# Nanobody variants against a Bacillota post-transcriptional regulator

The target is a post-transcriptional regulator from Bacillota.

Target sequence: MTKEEIWEMTLPRYLRNDIEAYVKGVEENSSLLDCLWGEVYGSINSALYSYVISDEQARFLRKKYLGINLEDDEHVD

Starting nanobody, numbered sequentially along the chain: QLQLVESGGGLVQAGGSMRLSCAASRNLRYLFMGWHRQAPGKQRELVAKISRVETYYADSVKGRFTISRDNTKNTVYLQMNSLKVEDTAVYYCAAEPYNPLPSYWGQGTQVTVSS

Predicted complex (target, then binder):
């Protein structure tokens, strides 16, 4: 397992559930994808604002699942 | 099952332009779509990527290449301008339900840039 896979297993159930539903929706080409995408975005923010996940974790999830900040997270460092 | 078919490659003179197309067997809006290329003797490299909300370009192609998609035609495009001999490669279309590693690949289309 990668370090990132281990990290994701420790996420709150509501956030894991939303990610799983979204990923399944993408694979099945669901008609609900606009809603599912938004639920993941909102749940990431809820976890961040309640200090359950770090800023780094929030940026990782947004990039991995939602495609946000693709240019900001390239390996310039 | 997702199928990807590239087209539009060929021979072009340096400084010229070319547009690659990638036709997909399903709607692409929520997939991560990308173009990769492999020059002779080199490893395959990411050229451009498009998500639902953003695009990404490798430094070597920024300002010259544009990735776009037409969701009504289930097609992703790579518009290549100001082509250089160094852009000579086989170009592959790729898709993934989530970032970072593509799960589906096309067969590739050859792009040859002559001086």
């Amino acid at each position: 397992m990668t370090k990132e896979e281990i990290w994701e297993m420790t996420l709150p159930r509501y956030l894991r559930n939303d990610i799983e539903a979204y990923v399944k929706g993408v694979e099945e080409n669901s008609s609900l994808l606009d809603c599912l995408w938004g639920e993941v975005y909102g749940s990431i923010n809820s976890a961040l604002y309640s200090y359950v996940i770090s800023d780094e974790q929030a940026r990782f999830l947004r990039k991995k699942y939602l495609g946000i900040n693709l240019e900001d997270d390239e390996h310039v460092d | 099952q997702l199928q990807l078919v590239e087209s539009g490659g060929g021979l072009v003179q340096a400084g010229g332009s070319m547009r690659l197309s990638c036709a997909a067997s399903r709607n692409l809006r929520y997939l991560f779509m990308g173009w990769h290329r492999q020059a002779p003797g080199k490893q395959r490299e990411l050229v451009a990527k498009i998500s639902r909300v953003e695009t990404y370009y490798a430094d070597s192609v920024k300002g010259r290449f544009t990735i776009s998609r037409d969701n009504t035609k289930n097609t992703v495009y790579l518009q290549m301008n100001s082509l250089k001999v160094e852009d000579t490669a086989v170009y592959y279309c790729a898709a993934e339900p989530y970032n970072p590693l593509p799960s589906y690949w096309g067969q590739g289309t050859q792009v040859t840039v002559s001086s």

All structures here are computed, and every outcome comes from assessing a predicted interface, not from a measurement.

## CDR1 and the target loop at Gly67

What does F32H/S51E do to the starting design? The binder's Phe32 rests against target Tyr65 and Gly67, while its Ser51 touches that glycine and hydrogen-bonds to its backbone. The pair is predicted to impair binding severely, so the start remains the running best. No reliable binding arrangement emerges. A more polar ring and a larger, charged side chain may suit this close fit poorly, but their effects cannot be separated.

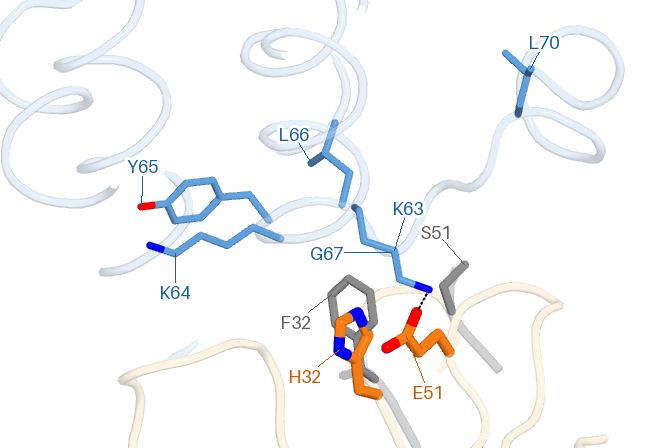
F32H/S51E near target Tyr65, Gly67 and Leu70, with old side chains in gray, new ones in orange and target residues in blue. Dashes in these pictures mark polar contacts in a single prediction; the text follows the consensus of the predictions, so the two can differ.

How does Y30R fare? The binder's Tyr30 lies among target Tyr22, Leu33, Asp34 and Trp37, hydrogen-bonding to the side chain and backbone of Asp34. The variant ranks far lower and is dropped. It cannot be placed on the target with confidence. Although arginine could in principle pair with aspartate, it probably cannot replace the broad ring in this largely nonpolar patch.

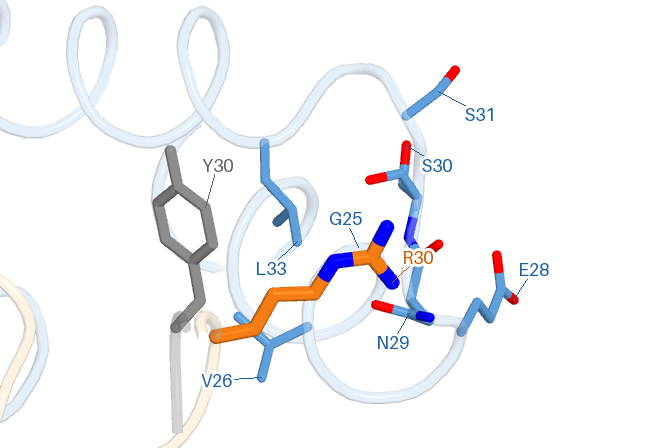
Y30R laid onto the earlier design's pose, near target Val26, Asn29 and Leu33.

## CDR3 and the edge of CDR2

What follows from P97I? The binder's Pro97 sits against Val26 and Glu27 on a target helix. This mutation is predicted to strengthen binding greatly, and the variant becomes the running best. Ile97 touches the same residues, while binder Glu54 stops packing against target Asn69 and binder Tyr56 loses its hydrogen bond to target Glu74. The contacts alone do not explain the gain. Isoleucine may fit the helix more snugly, or removing proline may let the loop relax.

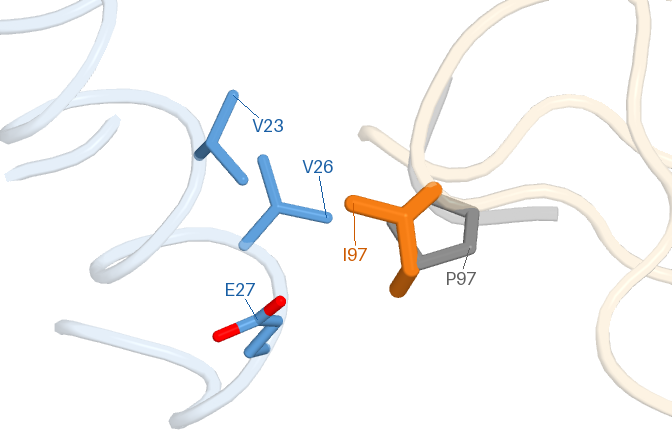
P97I beside target Val23, Val26 and Glu27.

What happens when Y98F removes a hydroxyl group? The binder's Tyr98 contacts target Val23, Lys64 and Tyr65. The variant ranks lower, so tyrosine stays. Phe98 still meets Lys64 and Tyr65 but no longer reaches Val23, suggesting that the hydroxyl extends or positions the ring usefully.

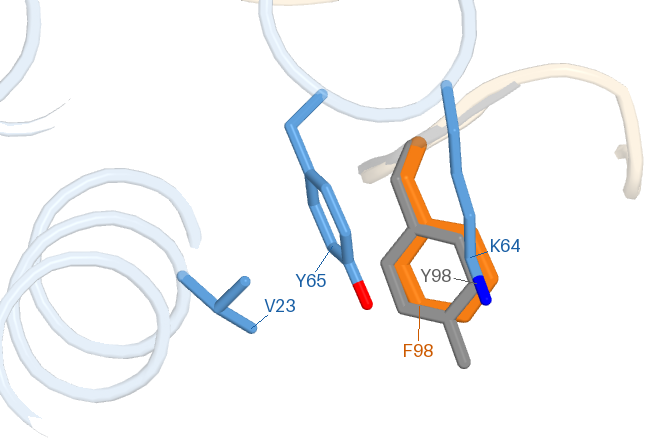
Y98F with target Val23, Lys64 and Tyr65.

How does E54G compare? The binder's Glu54 leans on target Ile68 and hydrogen-bonds to the backbone of Asn69 and Leu70. The mutation is predicted to improve binding and joins P97I in the running best. Gly54 only grazes target Gly67 and Leu70, and binder Tyr56 loses contact with target Glu71. Lost contacts do not account for a gain, but glycine may ease the turn in CDR2 or avoid the cost of partly burying a charge.

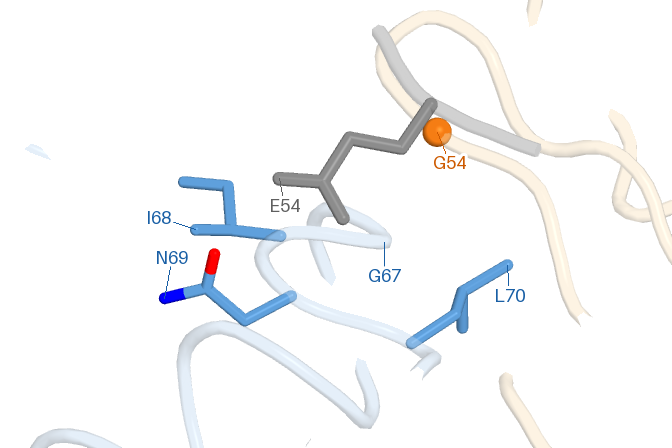
E54G along the target loop from Gly67 to Leu70.

What is the effect of N99I? The binder's Asn99 touches target Lys64, and their backbones share a hydrogen bond. Predicted binding weakens, and the mutation is not kept. Ile99 preserves both interactions and adds target Lys63, while binder Leu31 gains contact with target Val26. These additions leave the decline unexplained, though a side chain that branches so near the backbone might strain the loop.

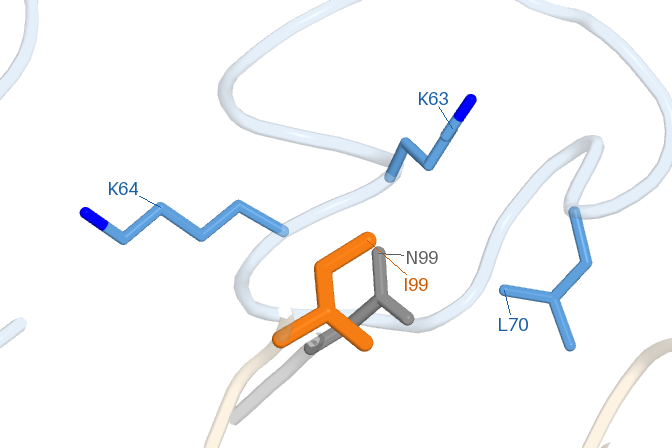
N99I near target Lys63, Lys64 and Leu70.

What if these neighbours change together, as Y98D/N99W? The binder's Tyr98 spans target Val23, Lys64 and Tyr65, and its Asn99 holds the Lys64 backbone. This step ranks far lower and is set aside. The nanobody shifts on the target: its Asp98 loses Val23, while its Trp99 keeps the backbone bond and adds target Lys63. Trading a ring for a small acid probably costs packing, though tryptophan's bulk may also contribute.

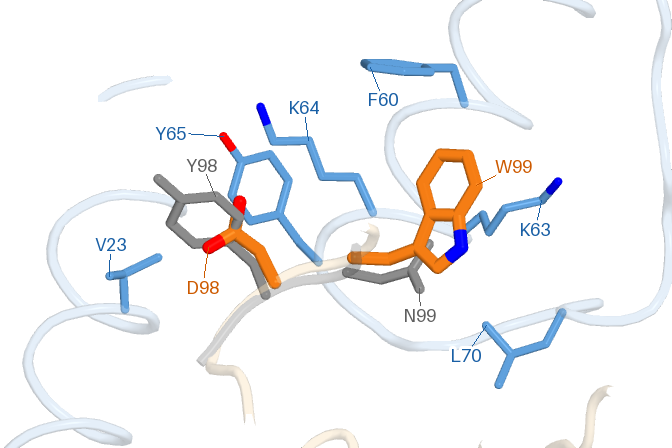
Y98D/N99W among target Val23, Phe60, Lys63, Lys64 and Tyr65.

Where does T55S rank? The binder's Thr55 only brushes target Leu70 and Glu71. It comes out about level with the running best, which keeps threonine. Ser55 makes the same faint contact, so the missing methyl group seems to contribute little.

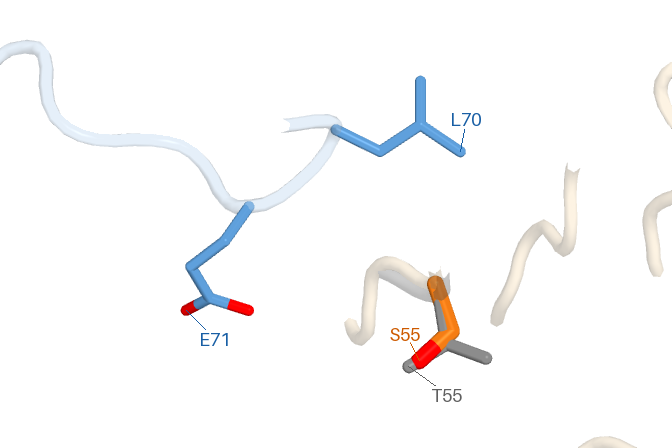
T55S beside target Leu70 and Glu71.

## The arginines of CDR1 and CDR2

What does R52F change? The binder's Arg52 forms a salt bridge with target Asp34 and lies against Trp37. Binding is predicted to weaken sharply, so arginine stays. The variant has no dependable placement on the target. Phenylalanine cannot form the salt bridge, and its rigid ring may not fit where a flexible, polar side chain does.

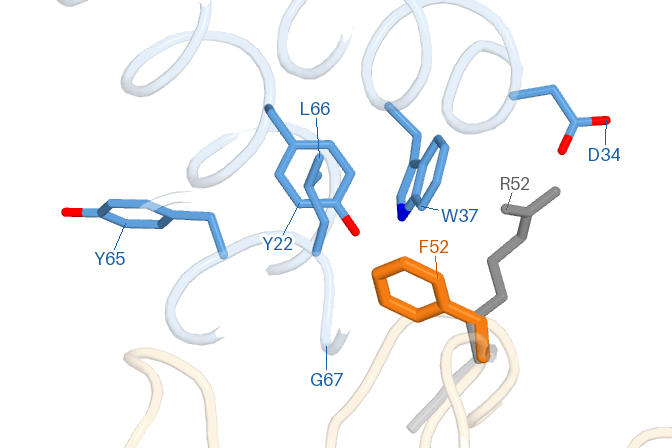
R52F laid onto the earlier design's pose, near target Tyr22, Asp34 and Trp37.

How does the pair R29E/N99L perform? The binder's Arg29 makes a salt bridge with target Asp34, while its Asn99 touches target Lys64 and bonds to its backbone. The variant ranks higher, and both mutations enter the running best. Binder Glu29 makes no lasting target contact, whereas Leu99 keeps the backbone bond and lies against target Lys63 and Lys64. Binder Leu31 gains contact with target Val26, and binder Tyr30 loses its hydrogen bond to the Asp34 side chain.

Leucine may suit the lysines' hydrocarbon stems without crowding the backbone. However, isoleucine makes the same contacts and ranks lower, and neither new mutation is tested alone, so neither can take the credit.

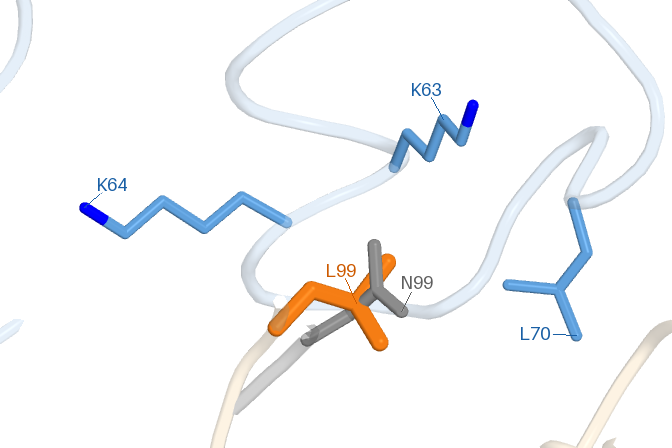
N99L with target Lys63, Lys64 and Leu70.

What comes of R26Y? The binder's Arg26 hydrogen-bonds to the backbone of target Val26, and both touches and hydrogen-bonds to target Asn29. The mutation is predicted to impair binding and is left out. Tyr26 still touches Asn29 but makes neither bond, although binder Arg52 regains a salt bridge to target Asp34 that the running best lacks. Arginine's reach and hydrogen-bond donors probably suit this helix end better than a ring does.

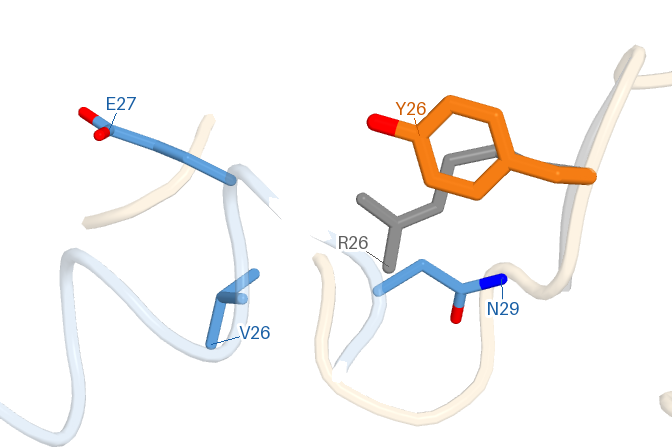
R26Y near target Val26, Glu27 and Asn29.

## Packing across the binding loops

What happens with F32V? The binder's Phe32 now contacts target Tyr65, Gly67 and Leu70. The variant ranks far below the running best and is discarded. Val32 has no consistent contact with the target, and binder Leu99 stops packing against target Lys64. Valine is nonpolar but apparently too short to cross the gap that the ring fills.

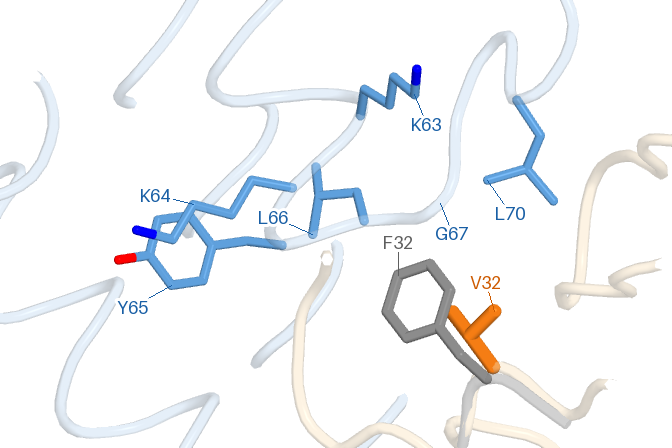
F32V facing target Lys64, Tyr65, Gly67 and Leu70.

How does the interface respond to V53F/I97R? The binder's Val53 sits against target Trp37 and Ile68, and its Ile97 against target Val23, Val26 and Glu27. Together the mutations are predicted to weaken binding greatly, and neither is kept. No trustworthy model of the complex results. Phenylalanine may overfill its space, or arginine may bring charge onto the helix's valines, and either could be responsible.

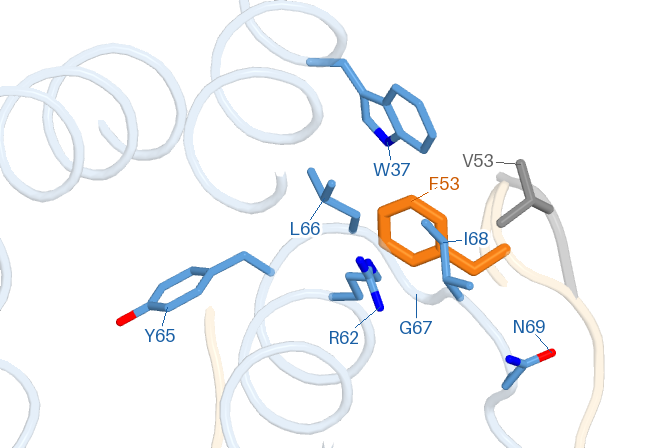
V53F laid onto the earlier design's pose, near target Trp37, Gly67 and Ile68.

What does R52Q/Y56A do? In the running best, binder Arg52 only skims target Trp37, and binder Tyr56 rests on target Leu70. This step ranks lower and is not carried forward. Gln52 likewise skims Trp37, Ala56 touches target Leu70 and Glu71, and binder Tyr30 loses its hydrogen bond to the backbone of target Asp34. That loss, or thinner coverage of Leu70, could explain the decline, but it cannot be assigned to either mutation.

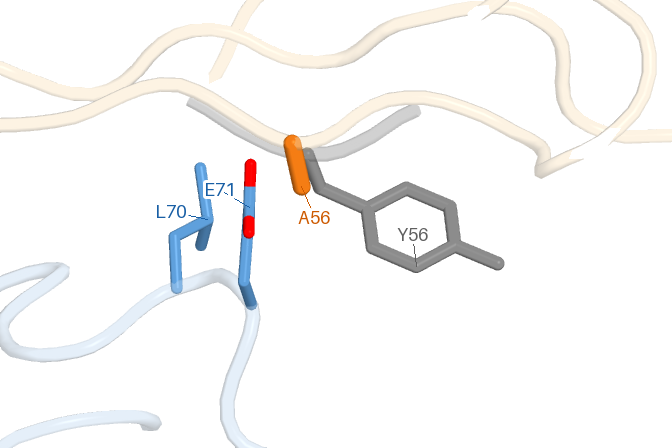
Y56A beside target Leu70 and Glu71.

Where does R52W/I97F land? The binder's Arg52 makes only glancing contact with target Trp37, while its Ile97 covers target Val23, Val26 and Glu27. The pair ranks far lower, leaving the running best unchanged. The variant's position on the target is uncertain. Either ring could crowd the interface, and the result echoes R52F, though I97F is never tested separately.

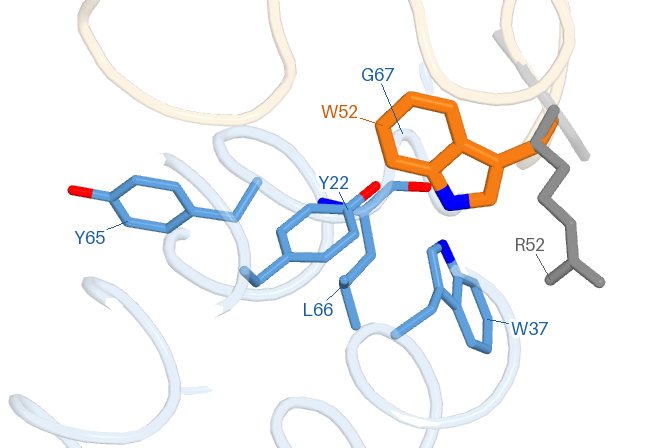
R52W laid onto the earlier design's pose, near target Tyr22, Trp37 and Tyr65.

What results from G54S/Y98S? The binder's Gly54 hardly meets target Gly67 and Leu70, whereas its Tyr98 lies across target Val23, Lys64 and Tyr65. The pair is predicted to impair binding and is dropped. Ser54 touches Leu70 and hydrogen-bonds to its backbone, but Ser98 misses Val23, and binder Leu31 loses target Val26. Lost packing plausibly outweighs the new bond, although giving up glycine may carry its own cost.

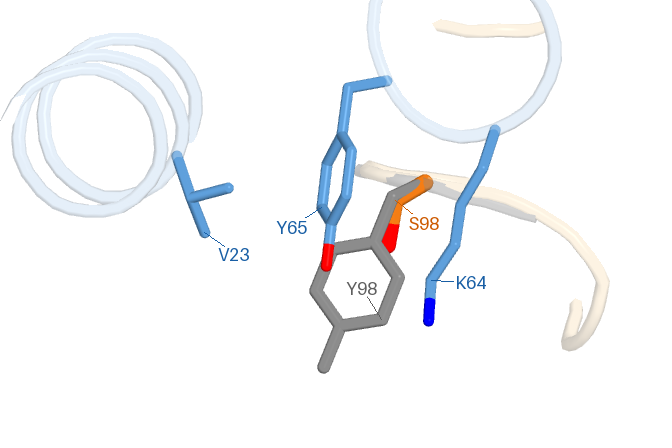
Y98S with target Val23, Lys64 and Tyr65.

## The binder's tyrosines and Lys49

How does Y30L fare? The binder's Tyr30 contacts target Tyr22, Leu33, Asp34 and Trp37, and still bonds to the Asp34 backbone. Predicted binding is much weaker, so tyrosine remains. Leu30 finds no stable contact with the target. Taken with Y30R, this suggests that neither length nor nonpolar character is enough, and that the site favors a ring able to hydrogen-bond.

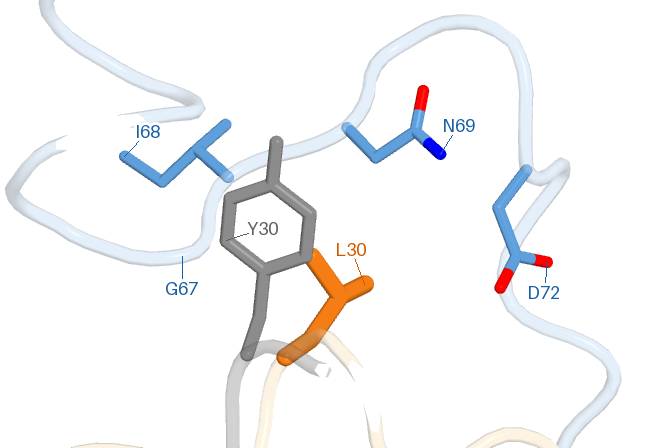
Y30L with the earlier binder laid onto the variant's pose, near target Gly67, Ile68, Asn69 and Asp72.

What is the effect of K49Q? The binder's Lys49 lies against target Leu70. Predicted binding is essentially unchanged, and the running best keeps lysine. Gln49 makes the same contact, which probably depends on the side chain's stem more than its charge.

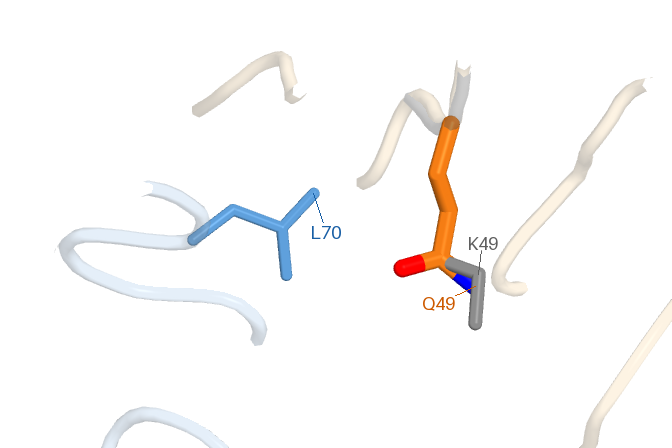
K49Q beside target Leu70.

What happens when Y98W enlarges the ring? The binder's Tyr98 bridges target Val23, Lys64 and Tyr65. The variant ranks far lower and is not adopted. Trp98 touches target Tyr22, Val23, Val26 and Tyr65 but leaves Lys64. Nearby, binder Phe32 trades target Leu70 for Lys64 and Leu66, while binder Leu31 and Ile97 lose target Val26 and Val23, respectively. The larger ring seems to gain its contacts by disturbing those of its neighbours.

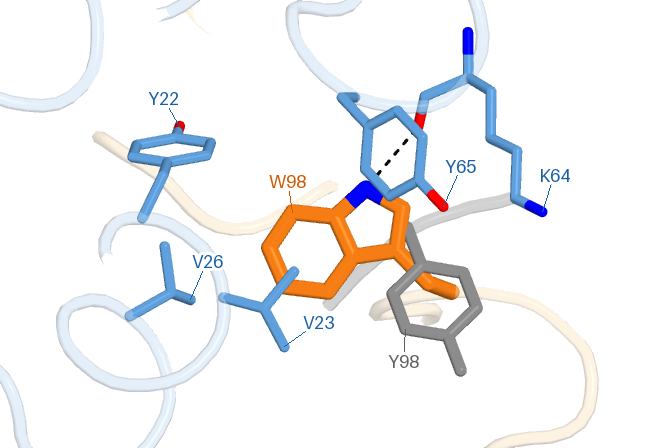
Y98W among target Tyr22, Val23, Val26, Lys64 and Tyr65.

## The whole interface

The best design overall carries R29E/E54G/P97I/N99L. It ranks far higher than the start, and its interface is predicted with confidence.

Its sequence: QLQLVESGGGLVQAGGSMRLSCAASRNLEYLFMGWHRQAPGKQRELVAKISRVGTYYADSVKGRFTISRDNTKNTVYLQMNSLKVEDTAVYYCAAEIYLPLPSYWGQGTQVTVSS

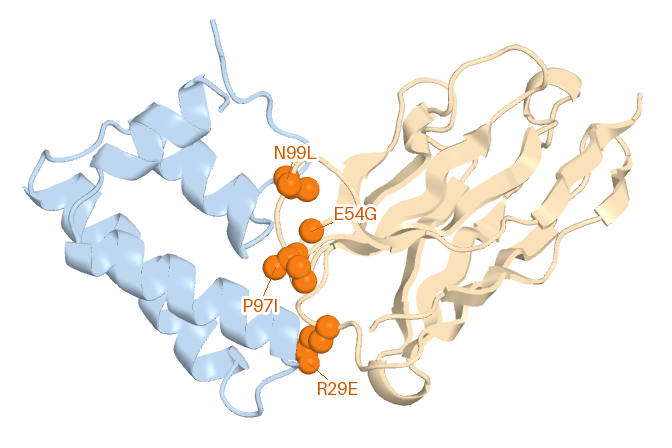
The final complex, with the target in pale blue, the binder in pale orange and side chains that differ from the start as orange spheres.

The predictions favor an interface carried by aromatic binder residues of particular sizes: Tyr30 against target Tyr22, Leu33, Asp34 and Trp37; Phe32 against target Tyr65, Gly67 and Leu70; and Tyr98 across target Val23, Lys64 and Tyr65. Beside them, they favor Ile97 on the target helix at Val26, Arg26 donating hydrogen bonds at that helix's end, and glycine over glutamate at binder position 54.

The binder's small Ser51 and Val53 also sit against the target, though neither is varied alone. Its Glu29 and Leu99 are supported only as a pair, with position 99 keeping its backbone bond to target Lys64. Binder positions 49 and 55 tolerate the mild changes tried.

The predictions argue against shrinking or charging the central aromatic residues, against tryptophan at binder position 98, isoleucine at 99, and aromatic rings at 26 or 52. Added contacts do not by themselves raise a design's rank, and this target appears to favor side chains that fill their space without displacing their neighbours.